Engineer: The target is a DUF465 domain-containing protein from Alphaproteobacteria: MTDERTQCLAHSRHYCADRLVEVKDEIARFQDESHALKAKLETAADEAALSLIRRRRRFLGRRLEELKAERAALATELEASTLQLSTPAKLPEATGVRQ

The starting antibody Fv, numbered sequentially along each chain, is: VH: EVQLVQSGAEVKKPGESLRISCKGSGYDFIYYYISWVRQMPGKGLEWMGRILPIDSNTNYSPSFQGHVTLSADKSISTAYLQWSSLKASDTAIYYCARRNPSPRLPRYSWGQGTLVTVSS VL: DIQMTQSPSSLSASVGDRVTITCRASQSVLMILNWYQQKPGKAPKLLIYAAIGLQSGVPSRFSGRLSGTDFTLTISSLQPEDFATYYCQQYLNPPYTFGQGTKVEIK

The two are predicted to dock like this:
Amino acid sequence: MTDERTQCLAHSRHYCADRLVEVKDEIARFQDESHALKAKLETAADEAALSLIRRRRRFLGRRLEELKAERAALATELEASTLQLSTPAKLPEATGVRQ
Amino acid sequence: EVQLVQSGAEVKKPGESLRISCKGSGYDFIYYYISWVRQMPGKGLEWMGRILPIDSNTNYSPSFQGHVTLSADKSISTAYLQWSSLKASDTAIYYCARRNPSPRLPRYSWGQGTLVTVSS
Amino acid sequence: DIQMTQSPSSLSASVGDRVTITCRASQSVLMILNWYQQKPGKAPKLLIYAAIGLQSGVPSRFSGRLSGTDFTLTISSLQPEDFATYYCQQYLNPPYTFGQGTKVEIK
């Protein structure tokens, strides 16, 4: 594998790390919003207001499901990259002893 | 250029209230988290919390929850850190900081720090 | 909370020396780790992001590496301007904790 390919992998993992931070922030914000809207459902008396709140919460639920799936995929990629980038000295030593 | 400019040094007594500021420029202020970091004299950096100005979404470190309040004024692109009742142990330098998502900018911009001295 | 244990707390080295500072996370942080330099009276300055990414404008003598939850900052040839305190920070999960710091003194 060339130095260019290794640097491309490292650059791609910078993007994954940045995106994971963004996704986690979005999840936290949408969870907070959904929680606040649940509290409003318990106290609202206006049927029009209740309908809008329920619609927004359904949207947040779908969006959260998508974001959580993306978070899991990014975490899996970063976990694999952490292994790949951090194991050459340890893996060859252990393998070299057995080889 | 992204800049964070903090308010000037403060000398206060225990029990007094205080609000210090961090004004952001060179970016669209309301869409980015502002974090606050404490550094006590001779000590390391401590993350205090953050706020997203557009909706005031706020996270606090457990160590600071209930002791400080983070807020923002969107109309003047300014974030605030405030105490309702200062303690002598609040003596420290306080920094604001922002992560920049653009690869063309430094990944973080820091304010210059605000020294807060709380003594009798 | 994720604890960041940094070592050594201080070191003395000569200009030209190779310096290595380590930071251990109490649990996985998935490469979501920054290294900062702070000089007296100044705000911290980002050196390394995402464990291995060199911040624009930072000299190439600075590099980051990782092995599991162990992270290292290396200065390949110490310069007089590198006299400072260095901090790691995880930014995966709030609170976004810092290591205790490593003071680098020039002999």

Analyst: All structures and changes in binding here are predictions, not measurements.

Engineer: Light-chain Y91, in CDR-L3, rests against the target's V21. Is Y91S predicted to bind better, worse or the same as the starting design?

Analyst: About the same. Serine only grazes V21 and the pose shifts, with the heavy chain gaining some contacts while others are lost, which may even out. The starting design remains the incumbent.

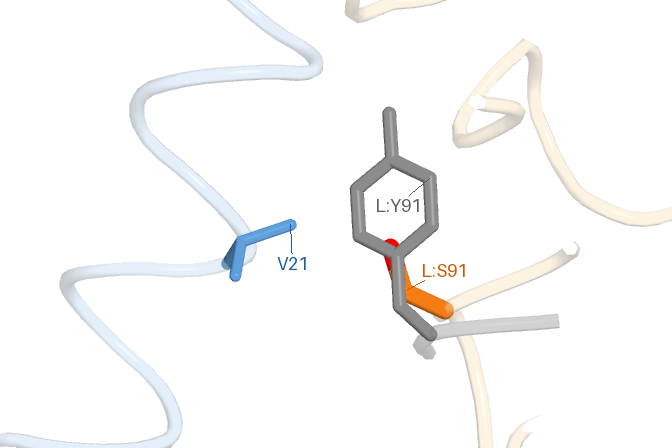
Light-chain Y91S beside target V21, with the old side chain gray, the new one orange and target residues blue. In every panel, a dashed line is a polar contact in that particular model; the discussion ignores those that don't recur across predictions.

Engineer: Light-chain framework residue Y49 lies against the target's H14. What happens to predicted binding with Y49D?

Analyst: Very little. Aspartate gives up the H14 contact and sits near the like-charged target D18, so the tolerance is hard to explain. The incumbent stays.

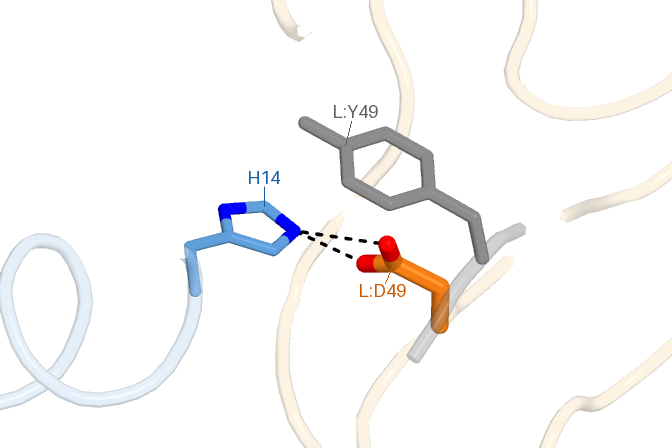
Light-chain Y49D with target H14.

Engineer: Light-chain Y96, in CDR-L3, just brushes the target's D25. Is predicted binding preserved with Y96R?

Analyst: Preserved and improved. Arginine forms a salt bridge with D25, probably helping by turning a marginal contact into a charge pair. This becomes the incumbent.

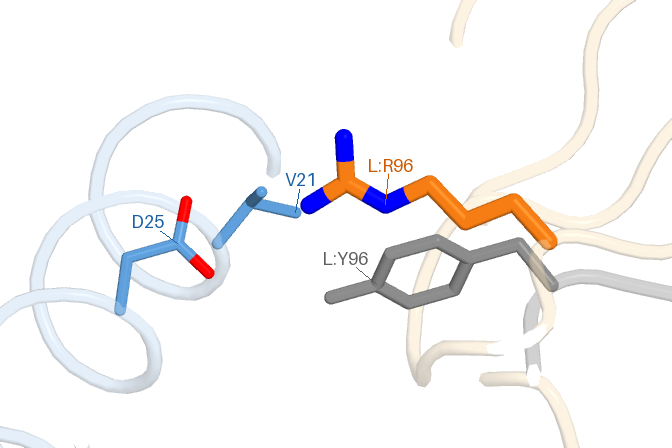
Light-chain Y96R with target V21 and D25.

Engineer: Heavy-chain D55, in CDR-H2, forms a salt bridge with the target's R29. How does D55E compare with the incumbent?

Analyst: It is predicted to bind about the same. The longer acid keeps the bridge. Heavy-chain Y33 gains a hydrogen bond to R29 and heavy-chain R99 pairs with target E22, but heavy-chain N57 loses its bond to target D32. We keep aspartate.

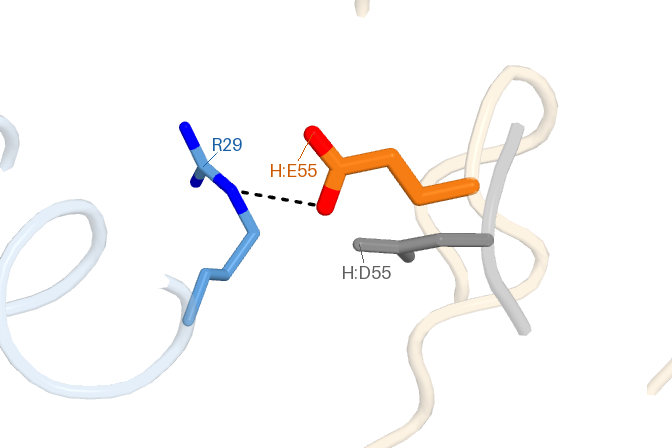
Heavy-chain D55E with target R29.

Engineer: Light-chain I32, in CDR-L1, nestles against the target's A17 and V21. What happens if we go with I32S?

Analyst: Predicted binding gets much weaker. Serine hardly reaches either residue, and this nonpolar patch likely needs a larger hydrophobic partner. Isoleucine stays.

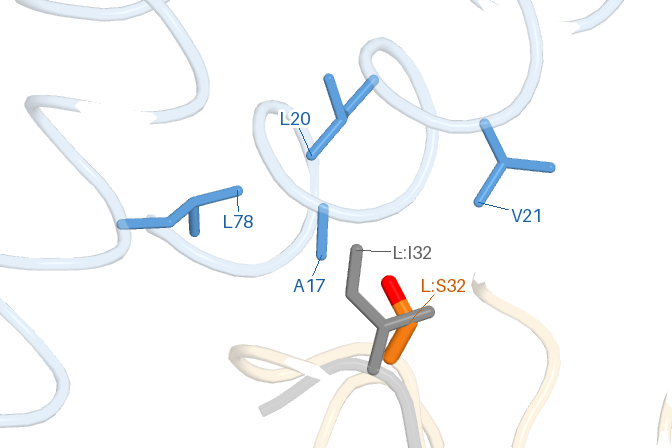
Light-chain I32S with target A17, L20, V21 and L78.

Engineer: Next door, light-chain M31 touches the target's R13, L78 and L85. Does M31W preserve binding?

Analyst: No, it is predicted to fall sharply. The variant has no reliable pose, so I can only suspect that the rigid indole is too bulky here. We discard it.

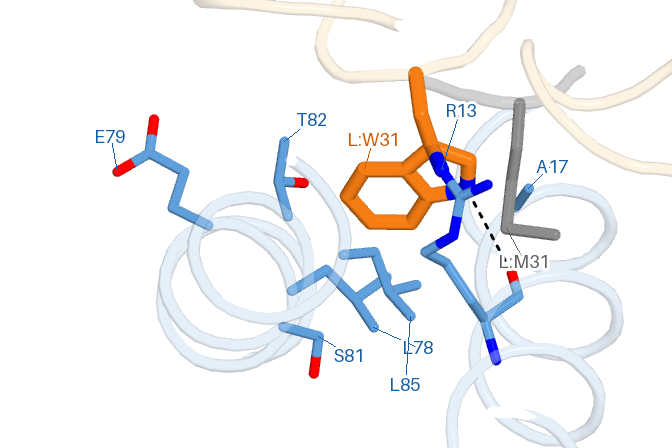
Light-chain M31W with target residues including R13, L78 and L85.

Engineer: Heavy-chain L52, in CDR-H2, leans on the target's R29, and light-chain R96 pairs with target D25. Is heavy-chain L52I with light-chain R96Y better, worse or the same?

Analyst: Worse, by prediction. Isoleucine still meets R29, but the D25 bridge goes and the pose shifts. Losing that bridge is the likely cause, given the earlier Y96R result, though L52I may contribute. Neither is kept.

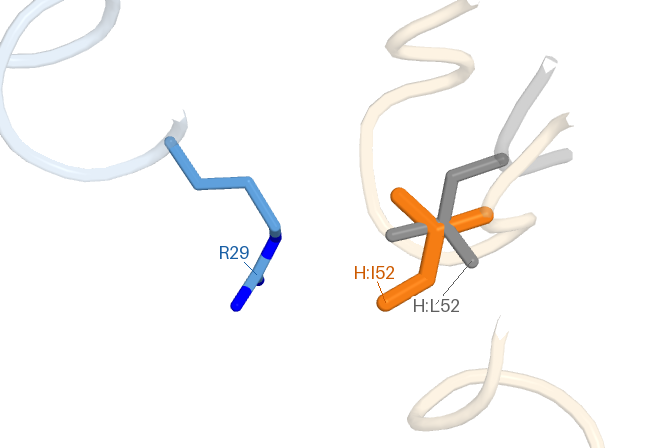
Heavy-chain L52I with target R29.

Engineer: Light-chain M31 contacts target R13, L78 and L85, while light-chain G53, in CDR-L2, skims target H14. What happens with M31N plus G53T?

Analyst: Predicted binding is roughly unchanged. Asparagine only lightly touches target R13, A17, L78 and T82, and threonine skims H14. The pose shifts and light-chain L30 leaves target A75. The contacts don't explain why this costs so little. The incumbent stands.

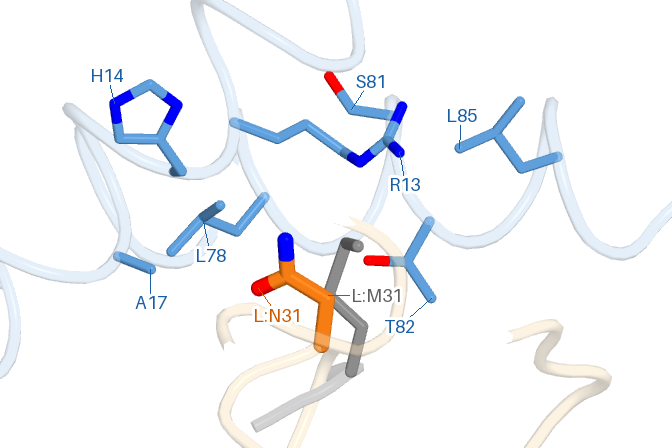
Light-chain M31N with target residues including R13, A17, L78 and T82.

Engineer: Light-chain L30, in CDR-L1, sits against the target's A75, L78 and E79. Is binding preserved with L30R?

Analyst: No, the predicted loss is large, and no dependable pose emerges. Despite the nearby E79, a charged group may suit this largely nonpolar surface poorly. It is dropped.

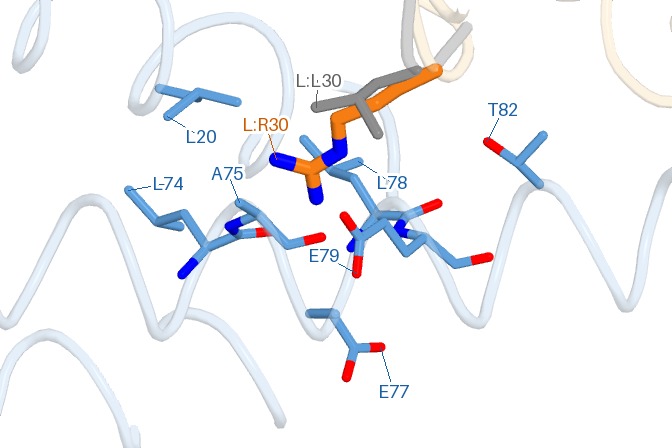
Light-chain L30R laid onto the earlier design's pose, with target residues including A75, L78 and E79.

Engineer: With the same leucine and neighbors, is light-chain L30Y better, worse or the same?

Analyst: Better, in the prediction. Tyrosine keeps target A75, L78 and E79 and also reaches L20, so its ring probably covers more hydrophobic surface. Light-chain M31 trades target R13 for S81. This is the new incumbent.

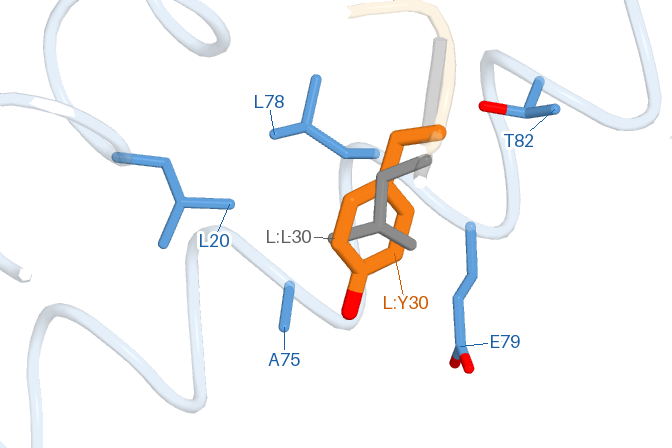
Light-chain L30Y with target L20, A75, L78, E79 and T82.

Engineer: Back to light-chain Y91, against the target's V21. What does Y91N do?

Analyst: It greatly weakens predicted binding and leaves the pose uncertain. Serine was tolerated in an earlier background, so losing the ring isn't a sufficient explanation, and the contacts offer no other. Tyrosine stays.

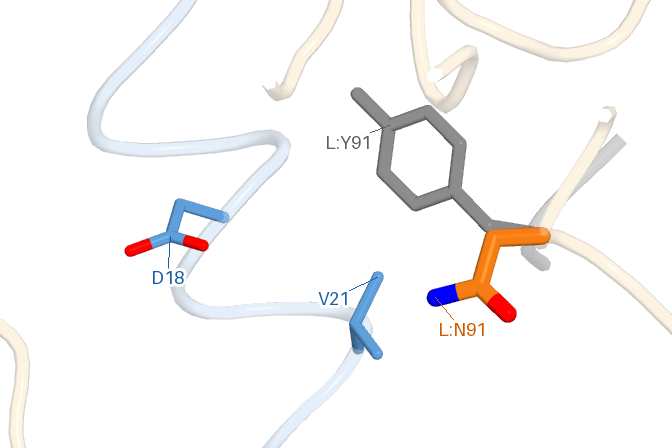
Light-chain Y91N with target D18 and V21.

Engineer: Heavy-chain L52 touches target R29, and light-chain M31 now touches target L78, S81 and T82. Does binding hold with heavy-chain L52E plus light-chain M31Y?

Analyst: No, it is predicted to decline. Glutamate forms a salt bridge with R29, and tyrosine makes broad contact, hydrogen bonding to the backbone of target R13. But the pose shifts, parting light-chain A50 from target H14 and light-chain G68 from target S86. Ring bulk may be responsible, as suspected for tryptophan, but the substitutions can't be separated. Neither is kept.

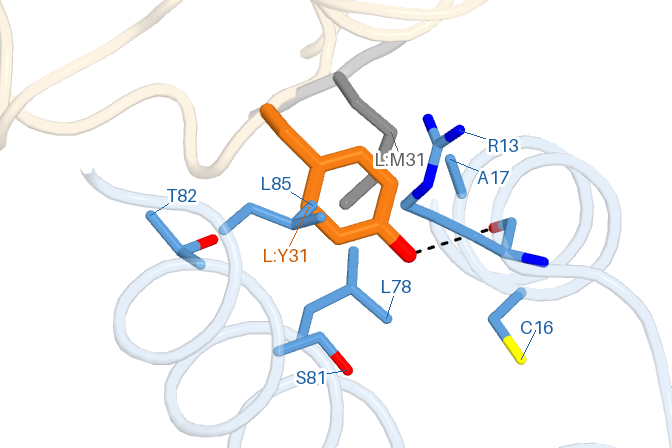
Light-chain M31Y with target residues including R13, A17, L78 and L85.

Engineer: Light-chain M31 still meets target L78, S81 and T82, while light-chain G53 has no consistent contact. How does M31I plus G53N compare?

Analyst: It is predicted to bind better. Isoleucine settles against target R13, A17 and L78, and asparagine grazes target H14. A compact hydrophobic side chain plausibly fits well at position 31, but neither substitution can be credited alone. Both enter the incumbent.

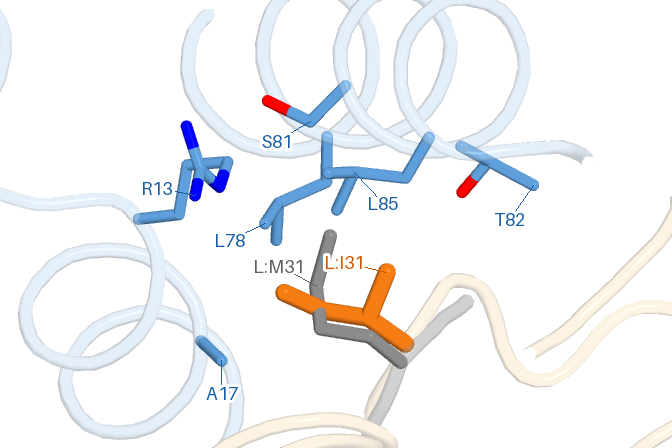
Light-chain M31I with target residues including R13, A17 and L78.

Engineer: In CDR-L3, light-chain L92 touches target L20 and K24, and light-chain N93 hydrogen bonds to K24. What happens with L92I plus N93Q?

Analyst: Nothing much in predicted binding. Isoleucine loses L20, but both new residues still engage K24, which may be what matters. The incumbent is unchanged.

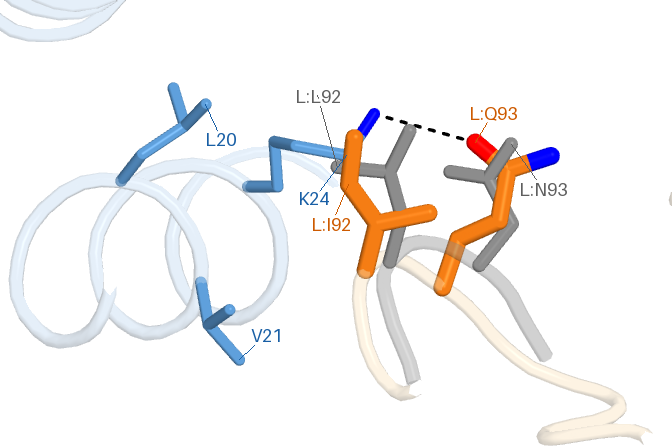
Light-chain L92I and N93Q with target L20, V21 and K24.

Engineer: Is binding preserved with light-chain L92I alone, replacing the leucine that touches target L20 and K24?

Analyst: Yes, essentially, as modelled. Again only the K24 contact remains, suggesting that L20 adds little from this position. We keep leucine.

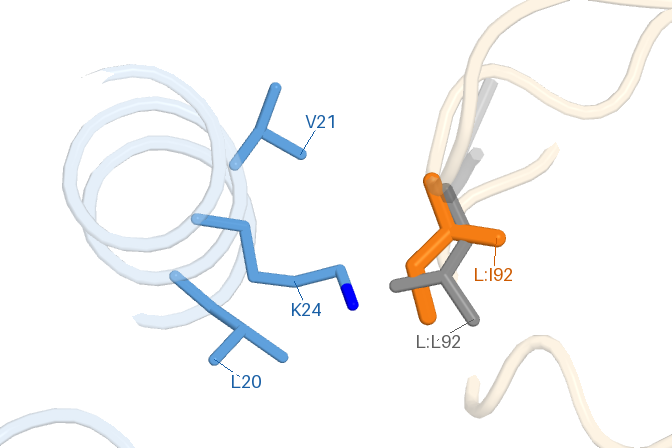
Light-chain L92I with target L20, V21 and K24.

Engineer: Heavy-chain R104, in CDR-H3, makes no lasting contact with the target. Is R104G better, worse or the same?

Analyst: About the same, by prediction. Glycine makes none either, so this side chain seems to lie outside the interface. Arginine stays.

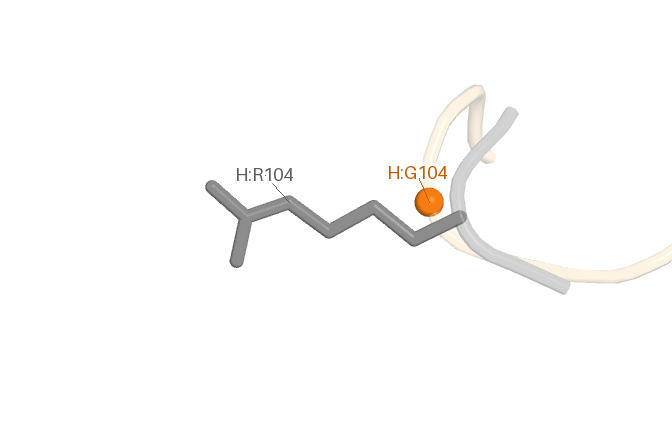
Heavy-chain R104G, with no target residue close enough to draw.

Engineer: Light-chain N93 hydrogen bonds to the target's K24. What happens with N93Q alone?

Analyst: Predicted binding hardly moves. The longer amide keeps the bond, probably because lysine is flexible enough to meet either. It isn't adopted.

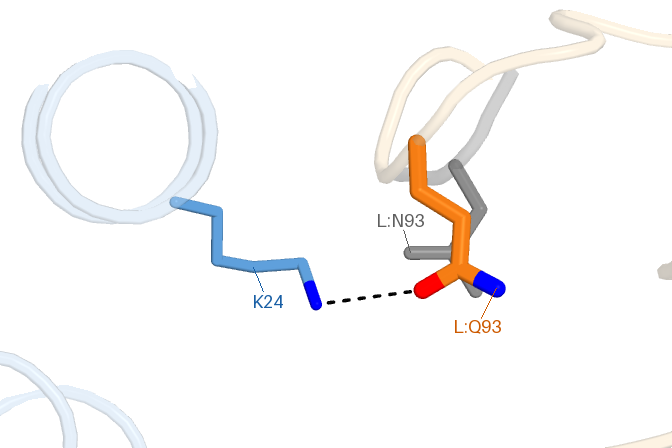
Light-chain N93Q with target K24.

Engineer: Heavy-chain R50, in CDR-H2, forms a salt bridge with the target's D25. Does R50K preserve binding?

Analyst: Yes, it is predicted to be about level. Lysine keeps the bridge, and heavy-chain R99 gains one with target E22. Either positive side chain seems to serve, and the incumbent stays.

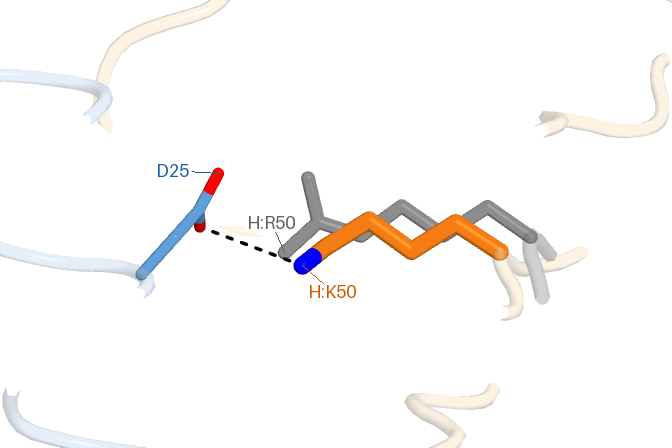
Heavy-chain R50K with target D25.

Engineer: Which design comes out best overall?

Analyst: The one carrying light-chain L30Y, M31I, G53N and Y96R, with the heavy chain unchanged. It is predicted to bind far better than the start, with a confidently modelled interface.

Its sequence is: VH: EVQLVQSGAEVKKPGESLRISCKGSGYDFIYYYISWVRQMPGKGLEWMGRILPIDSNTNYSPSFQGHVTLSADKSISTAYLQWSSLKASDTAIYYCARRNPSPRLPRYSWGQGTLVTVSS VL: DIQMTQSPSSLSASVGDRVTITCRASQSVYIILNWYQQKPGKAPKLLIYAAINLQSGVPSRFSGRLSGTDFTLTISSLQPEDFATYYCQQYLNPPRTFGQGTKVEIK

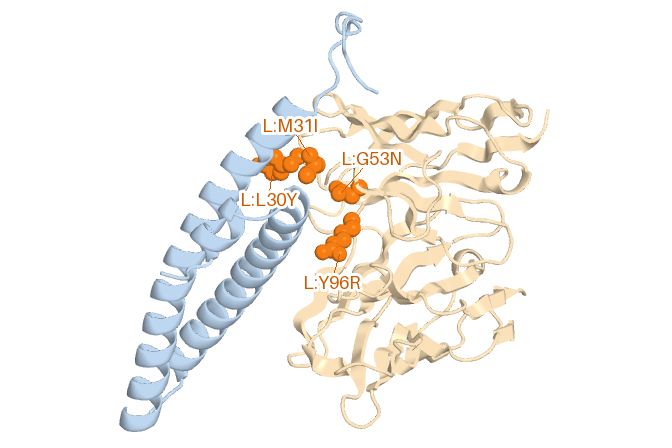
The final complex, with the target pale blue, the binder pale orange and side chains that differ from the start as orange spheres.

Engineer: So what does this target want from a binder?

Analyst: The predictions favor hydrophobic cover for its helical patch around A17, L20, V21 and L78. The light chain supplies that with tyrosine at 30 and isoleucine at 32, plus isoleucine at 31, whose gain came together with G53N.

They also favor complementary charges alongside. Target D25 pairs with light-chain R96 and a positive residue at heavy-chain 50, and target R29 with an acid at heavy-chain 55. Target D18 pairs with heavy-chain R99 and R107, though neither was varied. Target K24 accepts either amide at light-chain 93.

In the light chain, the predictions argue against arginine at 30, serine at 32, asparagine at 91, tryptophan and possibly tyrosine at 31, and giving up the salt bridge at 96. Conservative swaps that merely keep an existing interaction bring no predicted gain, and extra contacts don't guarantee one.